# Antibody Fv variants against a Burkholderiales DUF2489 protein

The target was a DUF2489 domain-containing protein from Burkholderiales, and the sequence used may be a single domain of it. The site combined helical surfaces, bearing both hydrophobic and acidic side chains, with adjoining loops.

Target: MKKHTTHWEYVRSVRQQVVSTAQAMLDGRLSFLIGSRQLAGLRHETDITDDDADFLIFVAIDSETDAFPLGSVREHWDQRALAKLEPKIKEAEFWASTVGADACRSLIARFAE

Starting Fv: VH: QVQLQQSRAELARPGASVKMSCKASGYTFTSRVIQWVKQRPGQALEWIGYIDPDDGKTKNNQKFKDKATLTADKSSSTAYMQLSSLTSDDSAVYYCARGRYFLKYWGQGTTLTVSS VL: DIVLTQSPAILSVTPGDSVSLSCRASQSVNNFLHWYQQRSHESPRLLITYATARESGIPSRFSGNGSGTDFTLNINSVETEDFGMYFCQQGNGNSTTFGGGTKLEIK

Folding the sequences together gives this model.
Amino acid sequence: MKKHTTHWEYVRSVRQQVVSTAQAMLDGRLSFLIGSRQLAGLRHETDITDDDADFLIFVAIDSETDAFPLGSVREHWDQRALAKLEPKIKEAEFWASTVGADACRSLIARFAE
Amino acid sequence: QVQLQQSRAELARPGASVKMSCKASGYTFTSRVIQWVKQRPGQALEWIGYIDPDDGKTKNNQKFKDKATLTADKSSSTAYMQLSSLTSDDSAVYYCARGRYFLKYWGQGTTLTVSS
Amino acid sequence: DIVLTQSPAILSVTPGDSVSLSCRASQSVNNFLHWYQQRSHESPRLLITYATARESGIPSRFSGNGSGTDFTLNINSVETEDFGMYFCQQGNGNSTTFGGGTKLEIK
Repeated sequence: MKKHTTHWEYVRSVRQQVVSTAQAMLDGRLSFLIGSRQLAGLRHETDITDDDADFLIFVAIDSETDAFPLGSVREHWDQRALAKLEPKIKEAEFWASTVGADACRSLIARFAE
Repeated sequence: QVQLQQSRAELARPGASVKMSCKASGYTFTSRVIQWVKQRPGQALEWIGYIDPDDGKTKNNQKFKDKATLTADKSSSTAYMQLSSLTSDDSAVYYCARGRYFLKYWGQGTTLTVSS
Repeated sequence: DIVLTQSPAILSVTPGDSVSLSCRASQSVNNFLHWYQQRSHESPRLLITYATARESGIPSRFSGNGSGTDFTLNINSVETEDFGMYFCQQGNGNSTTFGGGTKLEIK
């Protein structure tokens, strides 16, 4: 992690993390469920209002999907239980990509400068 | 598998109170808010409010602030709505539904009839 | 407070017709606009979230578009099971508003 000399250097670094996360989601390199959870968590560190329309999309996606085991947490689940959830997780991924893609593009455009 | 089972139809007199229930199953009850919605026959849906079962916090439509009281019981996975000081205008179907931003899962509705 | 105005109030059609139902918000709701179907004596059924995202199990003849204040639900080639009420809804996590509804009825 780079050391930051000012608050604004930190904010800029978080905004670039938002951009790289959103781009990875659009490119299919990062799950929209995982990515939405990450973006929702970063929103307070970007010097932006709490009711920002783009971030609220990812807050909503995370709220609807936060019970699903994602990433390394899946290794700790009963594999038969996980297999029964997998079709629902795939449905949620598709839904999240449909709902969140435009917000990803908007955040990239807003924070790339 | 997500289900919201609402209590049976109610018949009440003006001035009384009723308490109806919404039992949730198929998910972790405290992980999602429960919304309450009113619908008079042939009319639009009207938002009453929501409760977050995790901490018991509520948000009510101002119109229903003194009419509806929302509670939840974690141990039984059940949300409740109490309607007080009933009038004929309270005769309606009342729905519970799960969701904070949009409402994917709905209960079957509880019909309340208030008549003298 | 945000007011959602749906038009027309009643839409009379013959099965096979294609229709558009309008929902207008009194102020921008961005894309936080959702559509429901309600058949007689049933609970509402979620059709579309965030203006355009069709829910799983909803036939492809249903589609939504719009953003900001003007939203449309399209039904291509109406089928007999499509008759009933249609509602739009906005929700920002703090409050929820429903439109007045459009009744889709057989001509």

Every structure and effect described here was computed, not measured. Binder residues carry H: (heavy) or L: (light), and target residues have no prefix. Numbering is sequential along each chain rather than by an antibody scheme.

At the start, H:R32 formed a salt bridge with D66 and a hydrogen bond to the E64 backbone, while CDR-H3 rested on A60, E64 and W95. The light chain covered A53, L56, I57, W95, T98 and V99. Each variant was built from the parent, the best design up to that point, and compared with it.

## 1. H:F102M + L:Y50F

For H:F102M + L:Y50F, the prediction was improved binding relative to the parent. In CDR-H3, H:F102 had packed against E64 and W95, whereas methionine initially kept only E64. In CDR-L2, L:F50 retained the tyrosine's contacts with I57, W95 and V99 and added A60. Elsewhere, H:Y101 reached V59 and L:S56 hydrogen-bonded to E91.

A ring without a hydroxyl plausibly suited this greasy patch, and flexible methionine may have eased the fit, but neither change was tested alone. Both were carried forward.

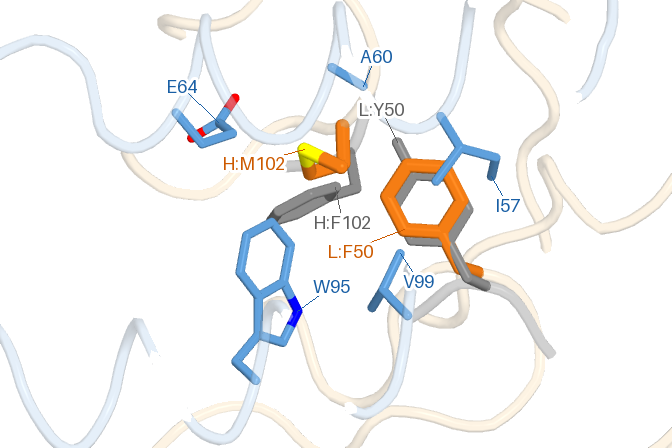
L:Y50F and H:F102M beside I57, A60, E64, W95 and V99, with old side chains in gray, new ones in orange and target residues in blue. The close-ups each come from a single predicted structure, whose polar contacts are dashed; a bond that most other predictions lack is treated as absent in the text.

## 2. H:Y27R

The change H:Y27R tightened the modelled hold on the target. The CDR-H1 tyrosine had made no lasting contact, and arginine only grazed W77. More happened nearby, where H:F29 settled against A67, F68 and L85. H:R32 gave up its D66 salt bridge and its hydrogen bond to the target backbone, by then at S63, and H:Y101 left V59.

The benefit was probably indirect, with CDR-H1 trading polar contacts for burial of an aromatic ring. This variant became the parent.

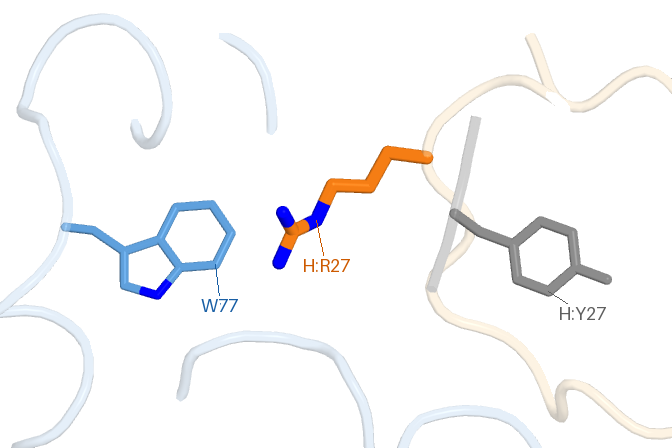
H:Y27R near W77, with the old binder laid onto the new pose.

## 3. H:G99A + L:E55D

H:G99A + L:E55D yielded a binder predicted to grip more firmly than the parent. At the base of CDR-H3, alanine brushed E64 just as glycine had. In CDR-L2, shortening the acidic side chain removed a marginal contact with W95.

Alanine restricts backbone motion, and aspartate may have kept a charge farther from the indole ring, but the contacts did not explain the gain. Both changes were kept.

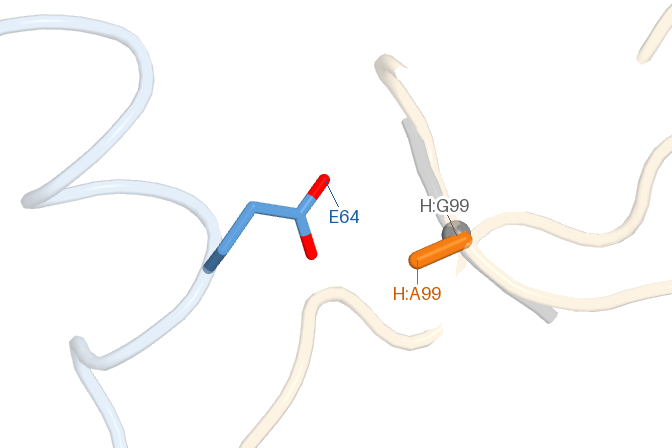
H:G99A beside E64.

## 4. H:Y101W + L:G93E

With H:Y101W + L:G93E introduced, predicted affinity held roughly steady. In CDR-H3, tryptophan preserved the tyrosine's packing on A60 and its backbone hydrogen bond to E64, but no longer packed against E64. In CDR-L3, where glycine had made no stable contact, L:E93 formed a salt bridge with R43 and leaned on L56.

Exposed salt bridges often gain little because both charges are already well hydrated. Alternatively, a gain at one position may have offset a loss at the other. The parent was retained.

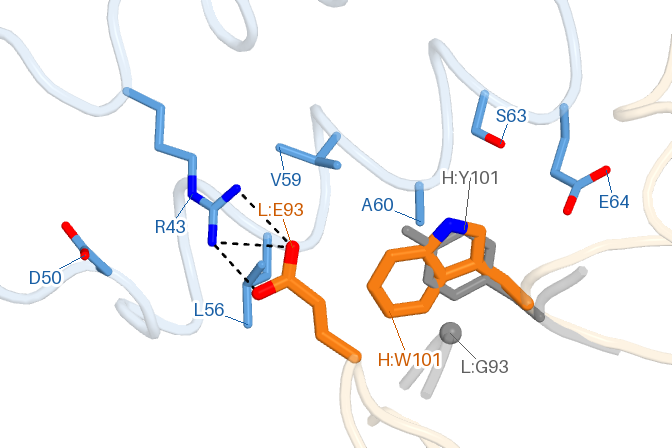
H:Y101W and L:G93E among R43, L56, A60 and E64.

## 5. L:F32L + L:T49M

Binding of L:F32L + L:T49M was predicted to be far weaker than that of the parent. Leucine in CDR-L1 still covered L56 and I57, as phenylalanine had. At the framework position just before CDR-L2, methionine replaced the threonine's hydrogen bond to W95 with nonpolar packing. The heavy chain also loosened: H:F29 lost L85, H:R100 lost its backbone hydrogen bond to E64, and H:Y101 stopped packing on E64.

The missing bond to W95 was a plausible cause, although the smaller side chain at L:32 could have contributed. Neither change was kept.

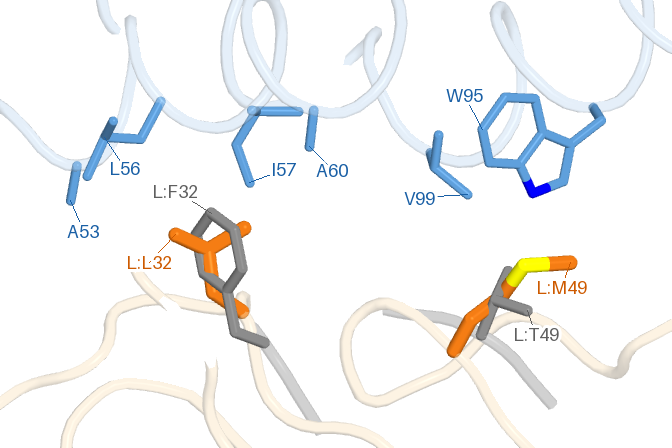
L:F32L and L:T49M against L56, I57, W95 and V99.

## 6. L:T49L

The single change L:T49L made the computed hold much looser. Leucine has no hydroxyl to reproduce the threonine's hydrogen bond to W95, and the variant could not be placed reliably on the target, so its contacts were unknown.

Together with variant 5, this suggested that L:49 needed a small polar side chain despite its hydrophobic neighbours on the target. Lost bonding and added bulk could not be told apart. Threonine stayed.

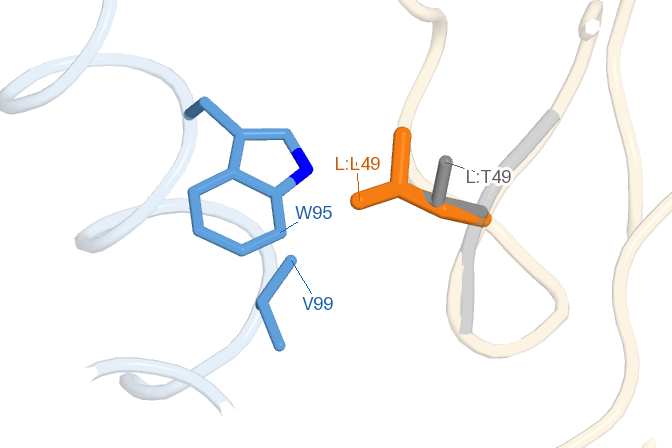
L:T49L near W95 and V99, with the variant laid onto the earlier design's pose.

## 7. H:F29Y + L:F32Y

H:F29Y + L:F32Y gave a binder expected to grip far less firmly. In the parent, H:F29 lay against A67, F68, W77 and L85, and tyrosine kept all but W77. L:Y32 still packed on L56 and I57 and added hydrogen bonds to the backbone of A53, L56 and I57. Meanwhile, the backbone hydrogen bonds from H:S31, H:R100 and H:Y101 to E64 disappeared.

Accommodating either hydroxyl may have displaced the heavy-chain loops from E64, at a cost the new bonds did not repay. The pair was discarded.

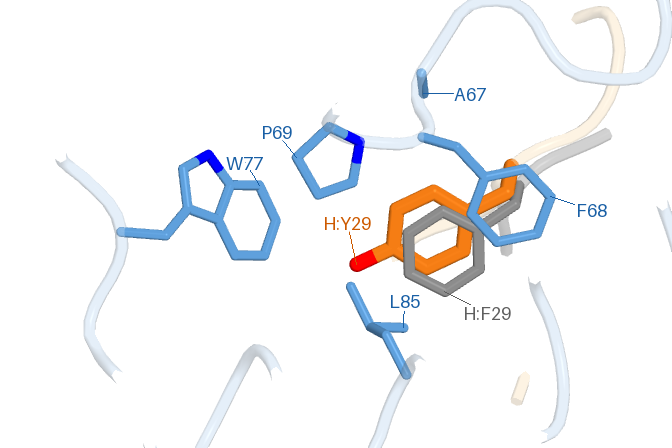
H:F29Y among A67, F68, P69, W77 and L85.

## 8. H:F29L + L:F50G

With H:F29L + L:F50G in place, predicted affinity fell sharply. No dependable pose emerged, so new contacts could not be assigned. The changes removed the ring that sat among A67, F68, W77 and L85, as well as the one spanning I57, A60, W95 and V99.

Leucine offers less flat surface, and glycine has no side chain to bury. Either loss might have been decisive, and the parent stood.

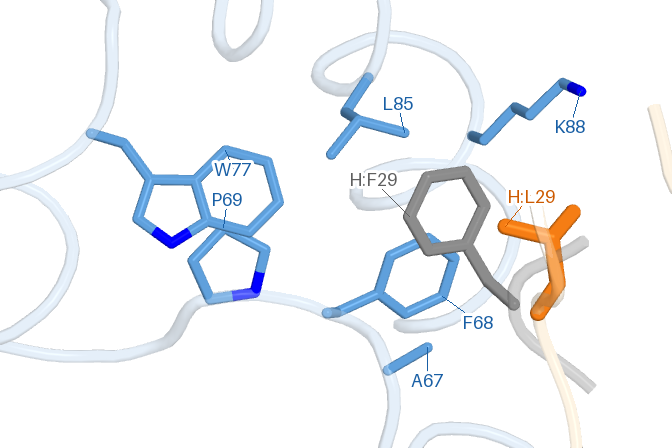
H:F29L beside A67, F68, P69, W77 and L85.

## 9. H:T30A

For H:T30A, the prediction was weakened binding. This CDR-H1 threonine had only skimmed S63 and E64, and alanine made no persistent contact. H:F29 lost A67, while H:S31 and H:R100 lost their backbone hydrogen bonds to E64.

The threonine's branched, polar side chain may have helped hold the loop in shape for its neighbours. It was retained.

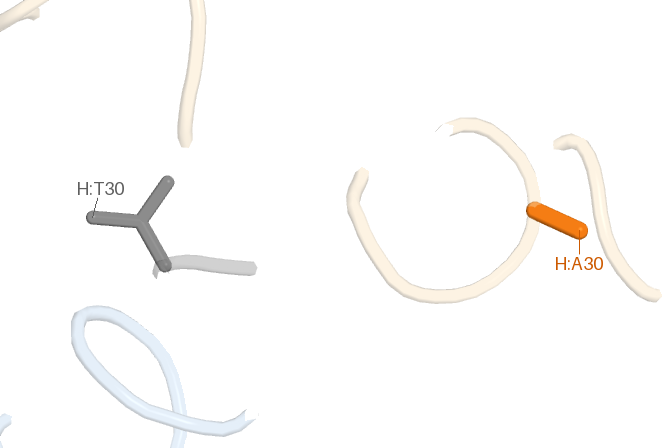
H:T30A, with the old binder laid onto the new pose and no target residue close enough to draw.

## 10. H:T28S

The change H:T28S left the modelled hold neither appreciably tighter nor looser. Threonine and serine both made only glancing contact with A67. Serine keeps the hydroxyl and drops a methyl group, which apparently did little at this edge of CDR-H1. The parent was not replaced.

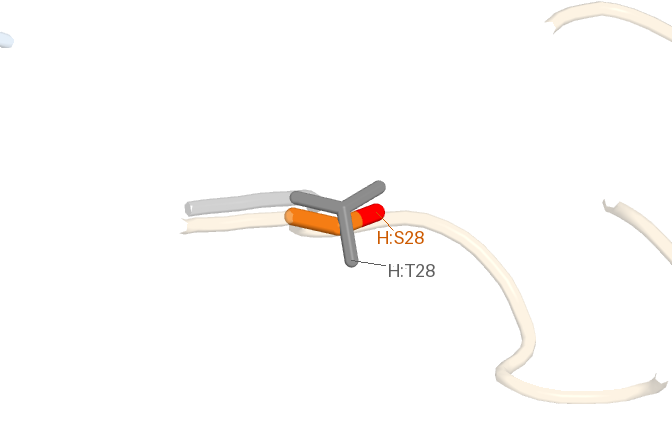
H:T28S, with no target residue close enough to draw.

## 11. H:R32N

H:R32N yielded a binder predicted to grip less firmly. In the parent, this CDR-H1 arginine no longer had a steady partner on the target. Asparagine hydrogen-bonded to S63, including its backbone, and H:Y101 regained V59. However, H:F29 came away from A67, F68 and L85.

This resembled the exchange in variant 2 run backwards, again suggesting that seating H:F29 was worth more than polar contacts at H:32. Arginine was kept.

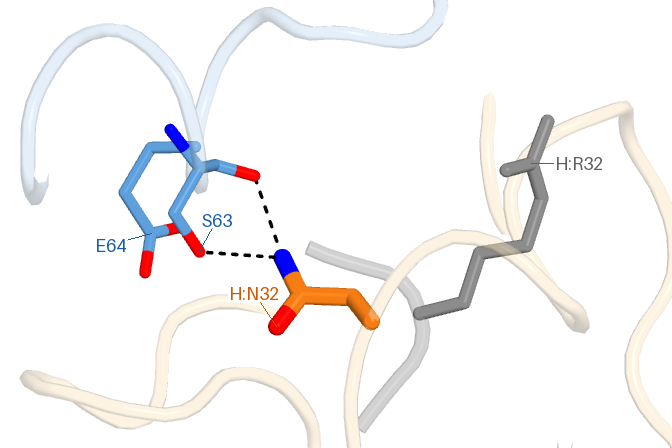
H:R32N near S63 and E64, with the old binder laid onto the new pose.

## 12. H:A99G

With the reversion H:A99G, computed affinity stayed about level. Glycine brushed E64 as alanine had, although H:Y101 stopped packing against that residue.

The methyl group therefore seemed dispensable. Because this variant still carried L:E55D, it pointed to that change as the likelier source of the gain in variant 3. Alanine remained in the parent.

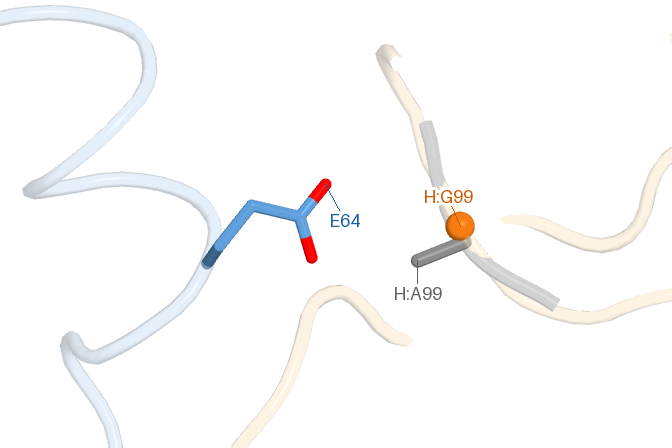
H:A99G beside E64.

## 13. H:F29H + L:F32M

Binding of H:F29H + L:F32M was predicted to be weaker. Histidine kept the phenylalanine's contacts with F68 and L85 but lost A67 and W77. L:M32 only lightly touched L56, I57 and A60, where the ring had packed on L56 and I57. H:T30 moved against E64, but H:S31 lost its backbone hydrogen bond to that residue and H:Y101 its packing there.

A smaller, more polar ring and a flexible chain probably each covered their hydrophobic patches less well, though their shares were unresolved. Neither was adopted.

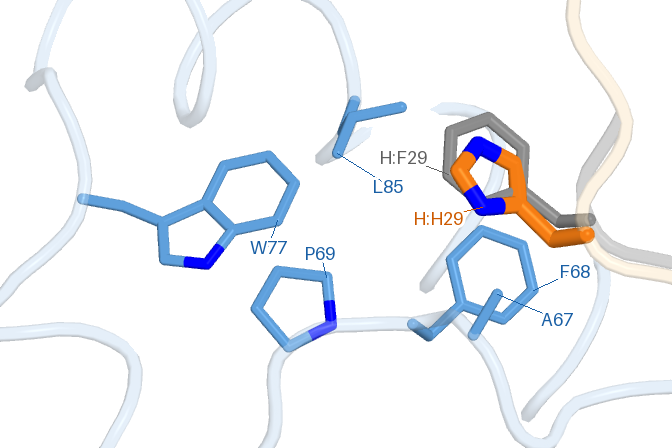
H:F29H among A67, F68, P69, W77 and L85.

## 14. H:A99Y

The change H:A99Y loosened the predicted hold. Where alanine had just reached E64, tyrosine packed against it and hydrogen-bonded to its backbone. In exchange, H:F29 lost F68, H:S31 lost its backbone bond to E64, and H:Y101 no longer packed on E64.

Since glycine and alanine performed alike, the large ring probably crowded the space where CDR-H1 and CDR-H3 met the target. The parent was unchanged.

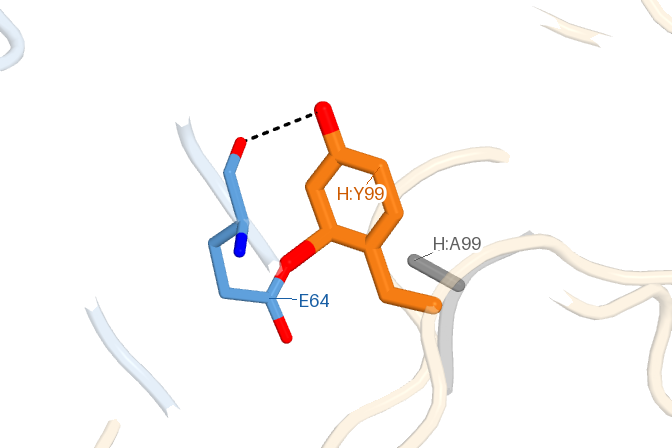
H:A99Y beside E64.

## 15. H:R100G + L:S56T

H:R100G + L:S56T produced a binder expected to grip much less firmly. In CDR-H3, glycine preserved the arginine's backbone hydrogen bond to E64. In CDR-L2, threonine packed on E91 instead of hydrogen-bonding to it. The pose shifted: H:R32 returned to D66 and the S63 backbone, H:R27 left W77, and H:F29 left A67 and F68.

A floppier CDR-H3, less positive charge near an acidic surface, or the lost E91 bond could each have been responsible. Neither change was carried forward.

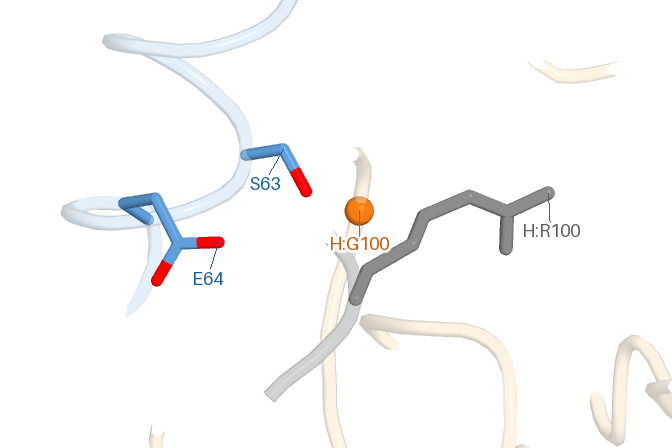
H:R100G near S63 and E64.

## The best design and what the target favors

Variant 3 was the best overall, carrying H:Y27R + H:G99A + H:F102M + L:Y50F + L:E55D. Its predicted binding was far better than that of the starting Fv, although the modelled interface was only moderately confident.

Final Fv: VH: QVQLQQSRAELARPGASVKMSCKASGRTFTSRVIQWVKQRPGQALEWIGYIDPDDGKTKNNQKFKDKATLTADKSSSTAYMQLSSLTSDDSAVYYCARARYMLKYWGQGTTLTVSS VL: DIVLTQSPAILSVTPGDSVSLSCRASQSVNNFLHWYQQRSHESPRLLITFATARDSGIPSRFSGNGSGTDFTLNINSVETEDFGMYFCQQGNGNSTTFGGGTKLEIK

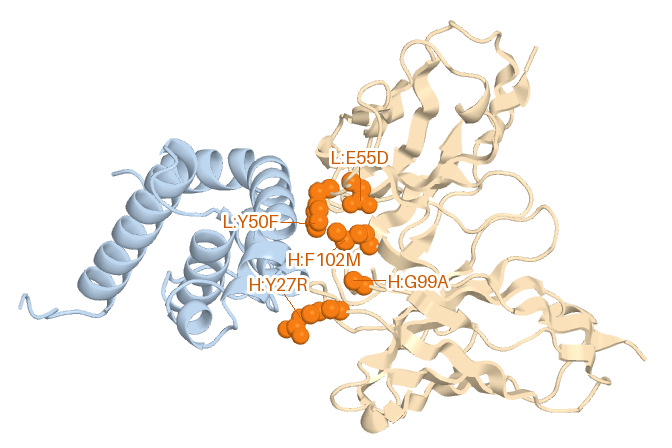
The whole final complex, with the target in pale blue, the binder in pale orange and side chains that differ from the start as orange spheres.

The predictions favored phenylalanine on each main hydrophobic patch: H:F29 against A67, F68, W77 and L85; L:F32 against L56 and I57; and L:F50 across I57, A60, W95 and V99. The evidence for these side chains came largely from paired changes. H:R27, lying on W77, appeared to help seat H:F29, as did keeping H:T30 and H:R32.

At E64, the preferred arrangement had backbone hydrogen bonds from H:S31, H:R100 and H:Y101, with H:Y101 also covering A60, H:M102 packing on E64 and W95, and a small residue at H:99. Small hydroxyl side chains served at L:T49, bonded to W95, and tentatively at L:S56, bonded to E91. Aspartate was the likely preference at L:55.

The predictions argued against larger hydrophobic residues at L:49, bulk at H:99, and smaller or more polar replacements for the phenylalanines. They also disfavored new hydrogen bonds or salt bridges that came at the expense of H:F29 packing or the backbone bonds to E64.